Student: The target is a cyanobacterial response regulator containing a CheY-like receiver domain and a GGDEF domain.

Target sequence: MSPSTVNCEPFATVEPETSPERLIQELAQLRLELEILQREKLDLEIMLENITEHADAIEVELRARNQDVQELNERLALANKELEQLASVDGLTGIANRRRFDMTLEREWKRLTRAQKPFSLILGDIDYFKRYNDTYGHQAGDYCLQKVCQACHACAKRATDLAARYGGEEIALILPDTDSIGAMYIAQEIRQRIRELNIKHEASPIGRTLSMSLGVATVIPHNRIQPTLLVNQADMALYQAKQNGRNRIILFDKSL

Starting nanobody, numbered sequentially along its chain: QWQLVESGGGLVQAGGSLRLSCTASGFPVSRFIVGWYRQTAGNEREWVAFILDNGATYYADSVEGRFTISRDNAKNTVYLQMNSLKPEDTAVYYCAAADPELARSSSGTYWGQGTPVTVSS

Structure prediction before any mutation:
């Protein structure tokens, strides 16, 4: 701060001339530098305010976008739930479809393999259903399927049971923890309920009312056998029921 | 106490006949599903015949036409009449009964202790 006192010594430098004129020139230089710095400070303050305003606007927009994303995710989850329900239910009959049957069979097989308990399956087919449709029309056939499938569903009363439309005119019942004696009881209950529907089938060569052929199979699941064995056994029994004149129950045995 | 007791097993020549009996104690056979199973050594039990509570009867294909299941409610007994016996019919024969109210659970099935049947050539 005191460069003027240091510069007043009588050496080869031009001190008398520079004392008052150097102070005026140094003040002018310092004022210029201060003015430059004050302008730079103001420019930075304006820039900071603009950045802050832009950041606030972005934050509002981001908050709105996040709310939209959350709403879309909720709608997507609901739509996925509805699709899963449709993918597991037969549209005509309202009972489980083939996809639900396959999933339930696999899940319950694993469970019963661990528990070492009997697992039964009933496969059923409506006797002469093509002839029924040809005689009464497809709308009557659809009504018939609805009634038959609901009657079969009524026999699958336990939470672990499943009645499913296995094919066009084929119905399946998954009966976990049910031995052959229990499965035959349920199969007979199905036949009785179908008889009680009293649906006329005058084009049937085996009777005047709608009937059903049933194949029943029972195994105790274990790691060396696949669920397809049980399905194949029930299907073989069902085939035999049809070959032996229809309108009957066949329980699979190894001599089939 | 609920029990099933099988009797009437034994040795018989091929082509011969036997009558198995299953007598129930503590419950009426007329209200139960009653059946016969058989088991050979090293194999699972296989069903042979059932009689349902409504009187309907069912037979394994290997025995149909040769075996007859019947019920005598007065004696609380179910019978298996086995005719035209073959060496392949050799097994331990078990009586089983299930309450229709519990028929959907394997824990609702009662078993006898078995009666051996041997069919000689």
């Amino acid at each position: 701060m005191s460069p003027s006192t240091v510069n007043c010594e009588p050496f080869a430098t031009v001190e008398p001339e520079t004392s008052p004129e150097r102070l005026i020139q140094e003040l002018a230089q310092l004022r210029l530098e201060l003015e430059i710095l004050q302008r730079e400070k103001l420019d930075l303050e304006i820039m900071l305010e603009n950045i802050t305003e832009h950041a606030d606007a972005i934050e509002v927009e981001l908050r709105a976008r996040n709310q939209d994303v959350q709403e879309l995710n909720e709608r997507l989850a609901l739509a996925n739930k509805e699709l899963e329900q449709l993918a597991s239910v037969d549209g005509l009959t309202g009972i489980a479809n083939r996809r639900r049957f396959d999933m339930t069979l696999e899940r319950e097989w694993k469970r019963l393999t661990r528990a070492q308990k009997p697992f039964s399956l009933i496969l059923g087919d409506i006797d002469y259903f093509k002839r029924y449709n040809d005689t009464y029309g497809h709308q009557a056939g659809d009504y018939c399927l609805q009634k038959v499938c609901q009657a079969c569903h009524a026999c699958a009363k336990r939470a672990t049971d499943l009645a499913a439309r296995y094919g066009g005119e084929e119905i399946a019942l998954i009966l976990p923890d049910t031995d052959s004696i229990g499965a035959m009881y349920i199969a007979q209950e199905i036949r009785q309920r179908i008889r009680e529907l009293n649906i006329k089938h005058e084009a049937s060569p085996i009777g005047r009312t709608l009937s059903m052929s049933l194949g029943v199979a029972t195994v105790i699941p274990h790691n060396r056998i696949q669920p397809t064995l049980l399905v194949n056994q029930a299907d073989m029994a069902l085939y035999q029921a049809k070959q032996n004149g229809r309108n009957r129950i066949i329980l699979f045995d190894k001599s089939l | 106490q609920w029990q099933l007791v099988e009797s009437g097993g034994g040795l018989v020549q091929a082509g011969g006949s036997l009558r198995l009996s299953c007598t129930a104690s503590g419950f009426p056979v007329s209200r139960f599903i009653v059946g016969w199973y058989r088991q050979t050594a090293g194999n699972e039990r296989e069903w042979v015949a059932f009689i349902l509570d409504n009187g309907a009867t069912y037979y394994a294909d290997s025995v149909e036409g040769r075996f007859t299941i019947s019920r005598d409610n007065a004696k609380n007994t179910v019978y298996l009449q086995m005719n035209s016996l073959k060496p392949e019919d050799t097994a331990v024969y078990y009586c089983a009964a299930a309450d229709p109210e519990l028929a959907r659970s394997s824990s609702g099935t009662y078993w006898g202790q078995g009666t051996p049947v041997t069919v000689s050539s």

Tutor: All the structures and binding effects we discuss are computed, not measured.

Student: I'm deciding whether to order the nanobody mutant S105H/T109H. Does it bind better or worse than the start?

Tutor: Worse; predicted binding drops. In CDR3, H109 keeps threonine's hydrogen bond to target D179 and adds packing on target I181, while H105 stays peripheral. However, binder S106 loses its contact with target P118 and a hydrogen bond to D177, which may outweigh the gain.

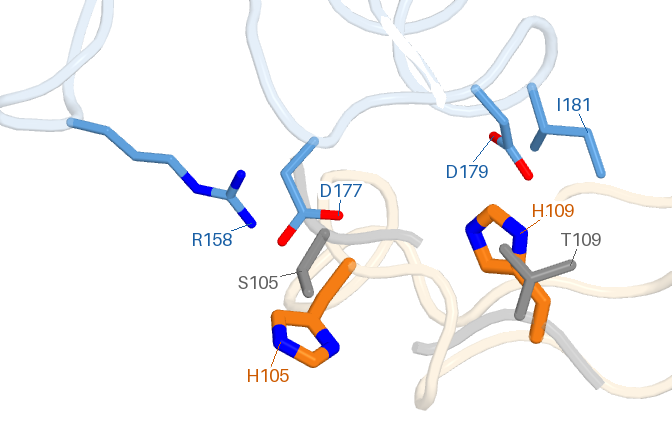
S105H/T109H, with old side chains gray, new ones orange, and target R158, D177, D179 and I181 blue. Here and below, any dashes link polar atoms that lie close in one sampled model; the text follows the consensus of the predictions, so the two can differ.

Student: N54E/A103F would impair recognition of the target. True?

Tutor: True, predicted recognition is badly impaired. Binder N54 in CDR2 only grazes target Q188, while A103 in CDR3 rests on target Y185. The mutant has no reliable placement. Phenylalanine may crowd the alanine's site, but the two effects can't be separated.

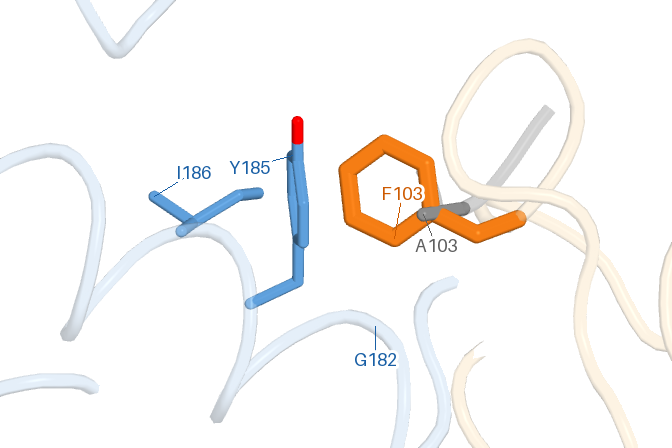
A103F beside target G182, Y185 and I186.

Student: Up, down or flat: how does A98Y/P100M affect binding?

Tutor: Far down, in the prediction. The original CDR3 residues lie against a target helix, A98 on I181 and P100 on Y185. No convincing complex emerges, perhaps because tyrosine is too bulky or the loop needs proline's rigidity.

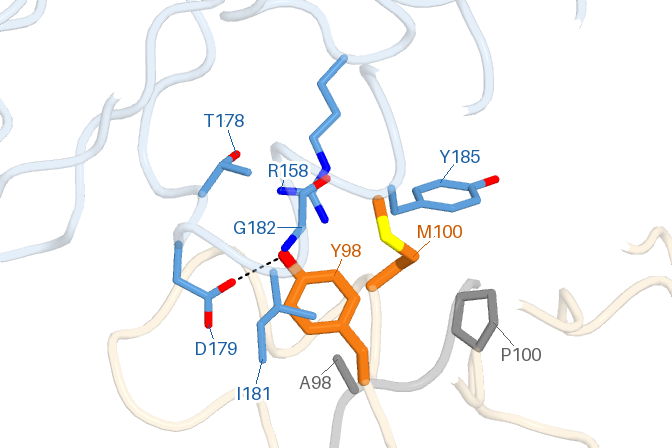
A98Y/P100M near target D179, I181, G182 and Y185.

Student: Is binding worse or better with I33K/T109N?

Tutor: Much worse, as modelled, with no dependable structure. Binder I33 in CDR1 contacts target I181 and Y185, a largely nonpolar patch where lysine's charge could be costly. Asparagine might also fail to reproduce binder T109's hydrogen bond to target D179.

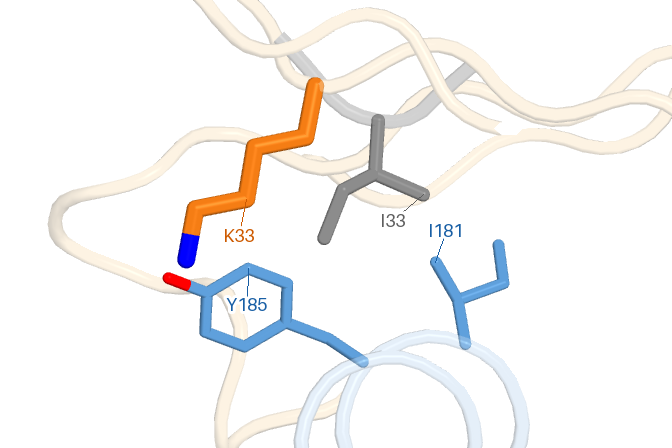
I33K beside target I181 and Y185.

Student: Is binding preserved in R104S/S106K?

Tutor: No, it's predicted to fall sharply. In CDR3, R104 makes backbone hydrogen bonds with target R158 and T178, and S106 touches target P118 and hydrogen-bonds to D177. The mutant's placement is uncertain, so this pair doesn't reveal which substitution matters.

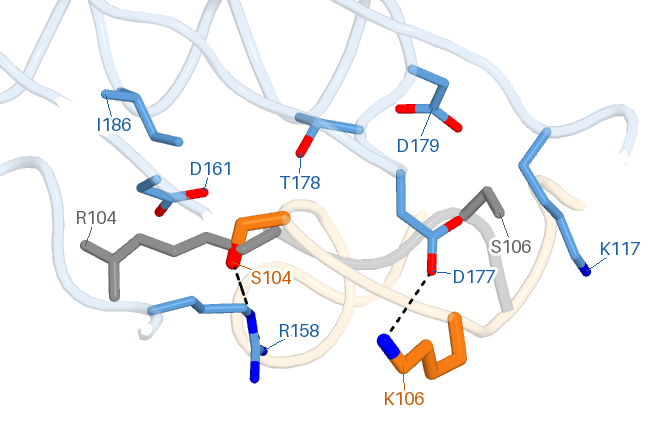
R104S/S106K near target K117, R158, D161 and D177.

Student: Does R104W favor or disfavor binding?

Tutor: It strongly disfavors predicted binding, and no trustworthy pose results. The binder's flexible arginine lies along target R158 and I186, where a broad, rigid indole may not fit without displacing the loop.

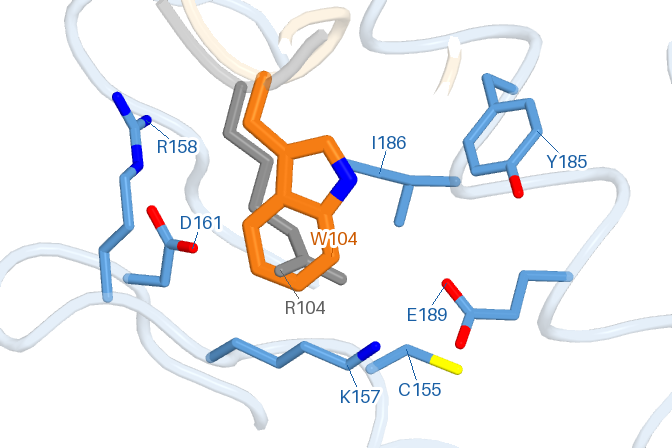
R104W among target R158, D161, Y185 and I186.

Student: Would D53S/Y58V bind better or worse than the best design so far?

Tutor: It's expected to bind far worse than that design, which is still the starting one. In CDR2, D53 only brushes target Y185, but Y58 covers target M184 and I249 and hydrogen-bonds to Q188. Valine may be too short to replace it, though the mutant gives no clear structure to check.

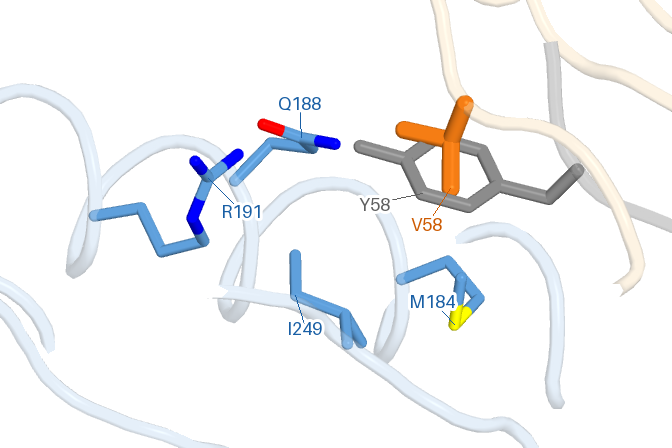
Y58V near target M184, Q188, R191 and I249.

Student: Y58L alone would impair recognition. True?

Tutor: True, and severely, by prediction. The complex is again uncertain. Leucine is hydrophobic but offers neither a flat ring for target M184 and I249 nor a hydroxyl for Q188, so hydrophobicity alone seems insufficient.

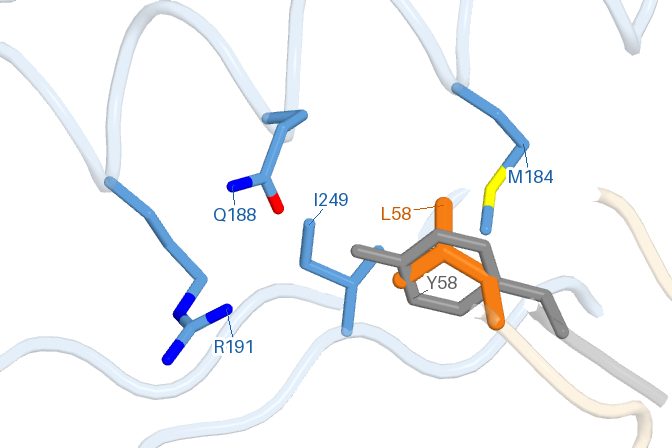
Y58L near target M184, Q188, R191 and I249.

Student: Up, down or flat for Y58W?

Tutor: Down, as computed. Binder W58 leaves target M184 and I249 for Y185, Q188 and E189, and the nanobody shifts. Its framework loses Y37's hydrogen bond to target S180 and W47's packing on target L251. The larger ring apparently doesn't suit the original site.

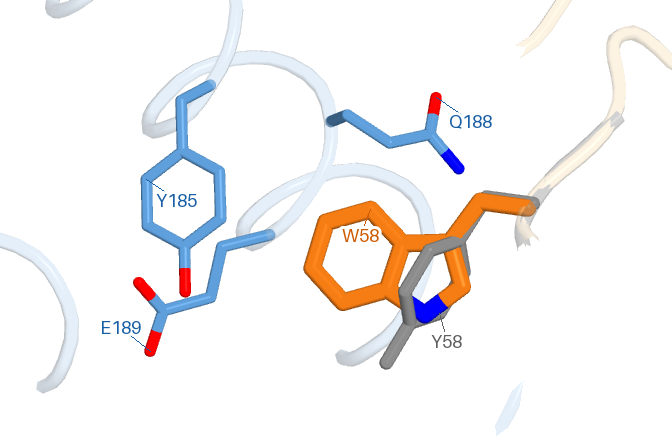
Y58W with target Y185, Q188 and E189.

Student: Is binding worse or better with L52F/Y58F/A103V?

Tutor: Better, by prediction, and this becomes the best design so far. In CDR2, L52 reaches only target Q188, whereas F52 also covers M184 and Y185. Binder F58 stays on target M184 and I249, suggesting the ring matters more than the lost hydrogen bond. Binder V103 adds target I181 and G182 to alanine's Y185 contact. Broader nonpolar packing plausibly helps, but no single substitution can take the credit.

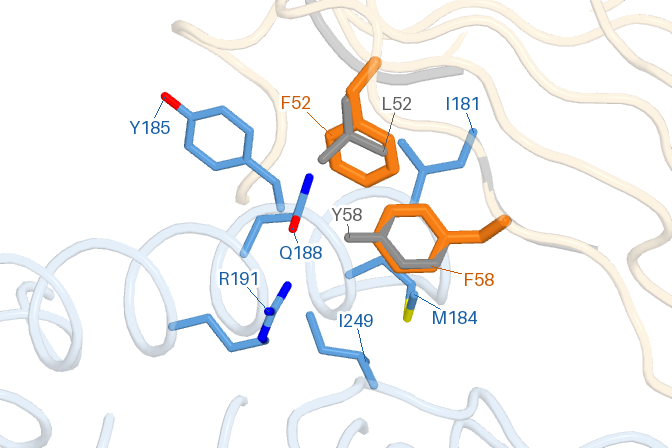
L52F/Y58F against target M184, Y185, Q188 and I249.

Student: Is binding preserved when R104S is added to that design?

Tutor: Preserved and improved, as modelled, so R104S carries forward. Serine gives up a salt bridge with target D161 but keeps the backbone hydrogen bond to target R158. It also removes a positive charge close to R158, which may relieve repulsion. This casts suspicion on S106K in the earlier pair, although the surrounding design has changed.

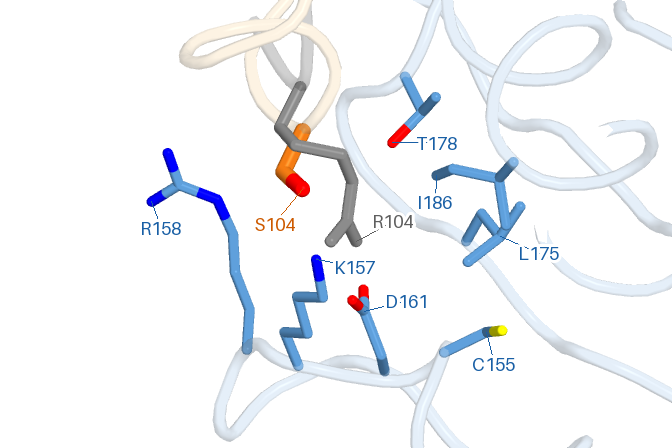
R104S near target R158, D161, T178 and I186.

Student: Does S104T/S106G favor or disfavor binding?

Tutor: It disfavors computed binding. Binder T104 touches target Y185 instead of bonding to R158. Binder G106 loses serine's hydrogen bonds to target D177 and its packing on P118 and D179. Threonine's branching or glycine's flexibility could be unsettling this stretch of CDR3.

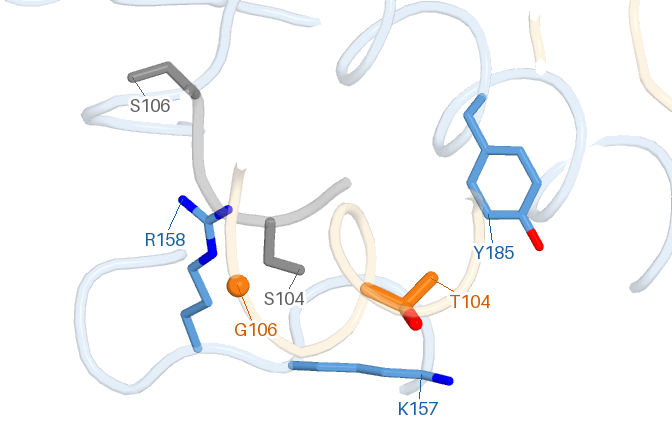
S104T/S106G with target K157, R158 and Y185.

Student: Suppose I order F50R/T109V. Does it bind better or worse than the best design so far?

Tutor: Far worse, in the prediction, with no credible pose. Binder F50 in CDR2 sits against target S180, I181, M184 and L251, a mostly hydrophobic surface likely to resist a buried charge. Valine at binder position 109 also lacks the hydroxyl for bonding to target D179. Either could be responsible.

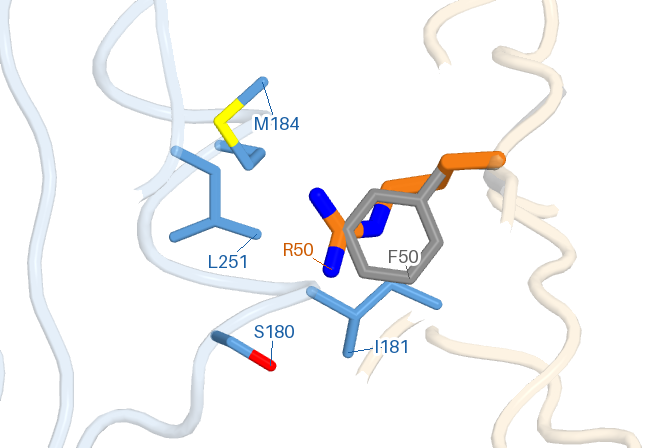
F50R with target S180, I181, M184 and L251.

Student: G35L/S104R/S105A would impair recognition. True?

Tutor: True, modelled recognition suffers. L35 in CDR1 packs against target I181, which glycine hardly reaches, but the nanobody shifts and its Y37 loses hydrogen bonds to target S180 and I181. Binder R104 restores both the salt bridge to target D161 and the like charge beside R158, while A105 stays marginal. Crowding or repulsion might explain the drop.

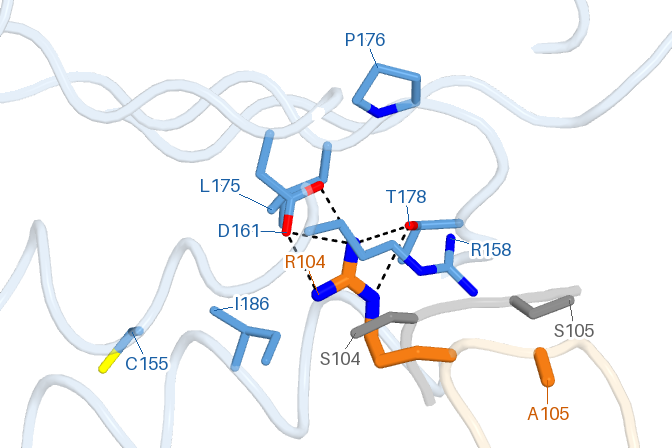
S104R/S105A near target R158, D161, T178 and I186.

Student: Up, down or flat: what does A98L/G108S do?

Tutor: Up, by prediction, and both CDR3 substitutions are kept. Binder L98 contacts target I181 as alanine does, and position 108 makes no lasting contact before or after. Leucine may fill the space more fully, or serine may steady the loop, but the contacts don't explain the gain.

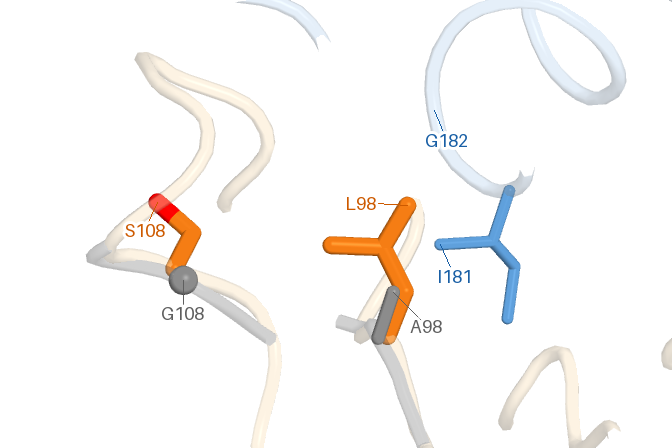
A98L/G108S with target I181 and G182.

Student: Is binding worse or better with F52W/A96F/P100M?

Tutor: Much worse, as computed, and the arrangement is unresolved. Binder F52 already covers target M184, Y185 and Q188. In CDR3, A96 skims target I181 and P100 rests on Y185. Larger side chains may overfill this interface. P100M appears in both this and an earlier poor mutant, but never alone.

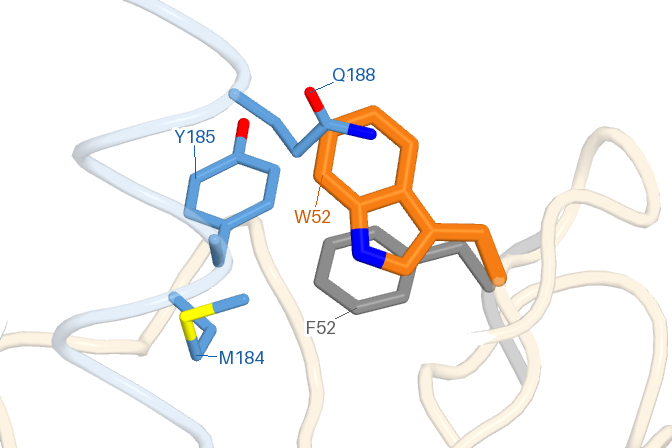
F52W with target M184, Y185 and Q188.

Student: Is binding preserved in L98N/T109K?

Tutor: No, it's predicted to be greatly reduced. The binder's polar N98 loses leucine's packing on target I181. Binder K109 turns the hydrogen bond with target D179 into a salt bridge, yet framework Y37 and W47 lose their hydrogen bonds to the target. The new charge pair apparently can't compensate.

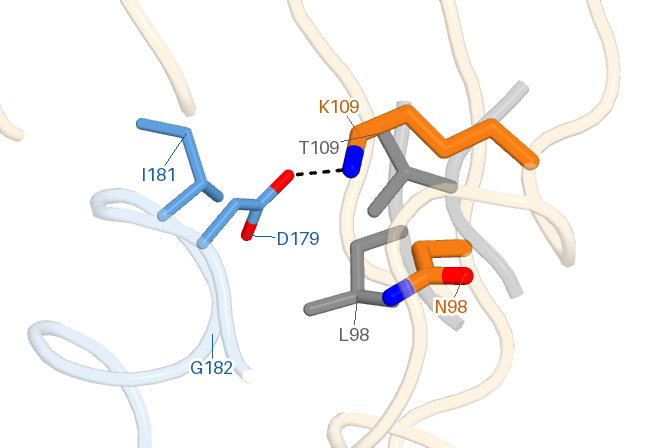
L98N/T109K near target D179, I181 and G182.

Student: Which design is best overall?

Tutor: The one carrying L52F/Y58F/A98L/A103V/R104S/G108S. It is predicted to bind far better than the start, with a confidently modelled interface.

Its sequence is: QWQLVESGGGLVQAGGSLRLSCTASGFPVSRFIVGWYRQTAGNEREWVAFIFDNGATFYADSVEGRFTISRDNAKNTVYLQMNSLKPEDTAVYYCAALDPELVSSSSSTYWGQGTPVTVSS

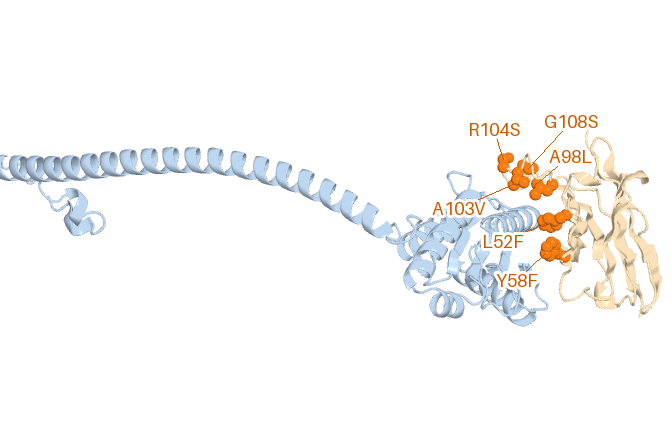
The final complex, with the target pale blue, the binder pale orange and side chains that differ from the start as orange spheres.

Student: What does this target want from a binder?

Tutor: The predictions favor nonpolar side chains of fitting size over the target helix bearing I181, M184 and Y185 and the nearby strand residues I249 and L251. The binder supplies aromatic W47, F50, F52 and F58 and aliphatic I33, L98 and P100. Position 58 does best with a single aromatic ring, rather than leucine or tryptophan.

Around that core, they favor neutral hydrogen-bonding residues: binder Y37 facing target S180, S104 facing target R158, S106 facing target D177, and T109 facing target D179. The backbone of framework D61 and S62 also holds the target's tail, though no mutant tests this.

They argue against arginine or tryptophan at binder position 104. More tentatively, since these changes come in combinations, they discourage charge at 33 or 50, asparagine or tyrosine at 98, extra aromatic bulk against the helix, and replacing binder P100, S106 or T109.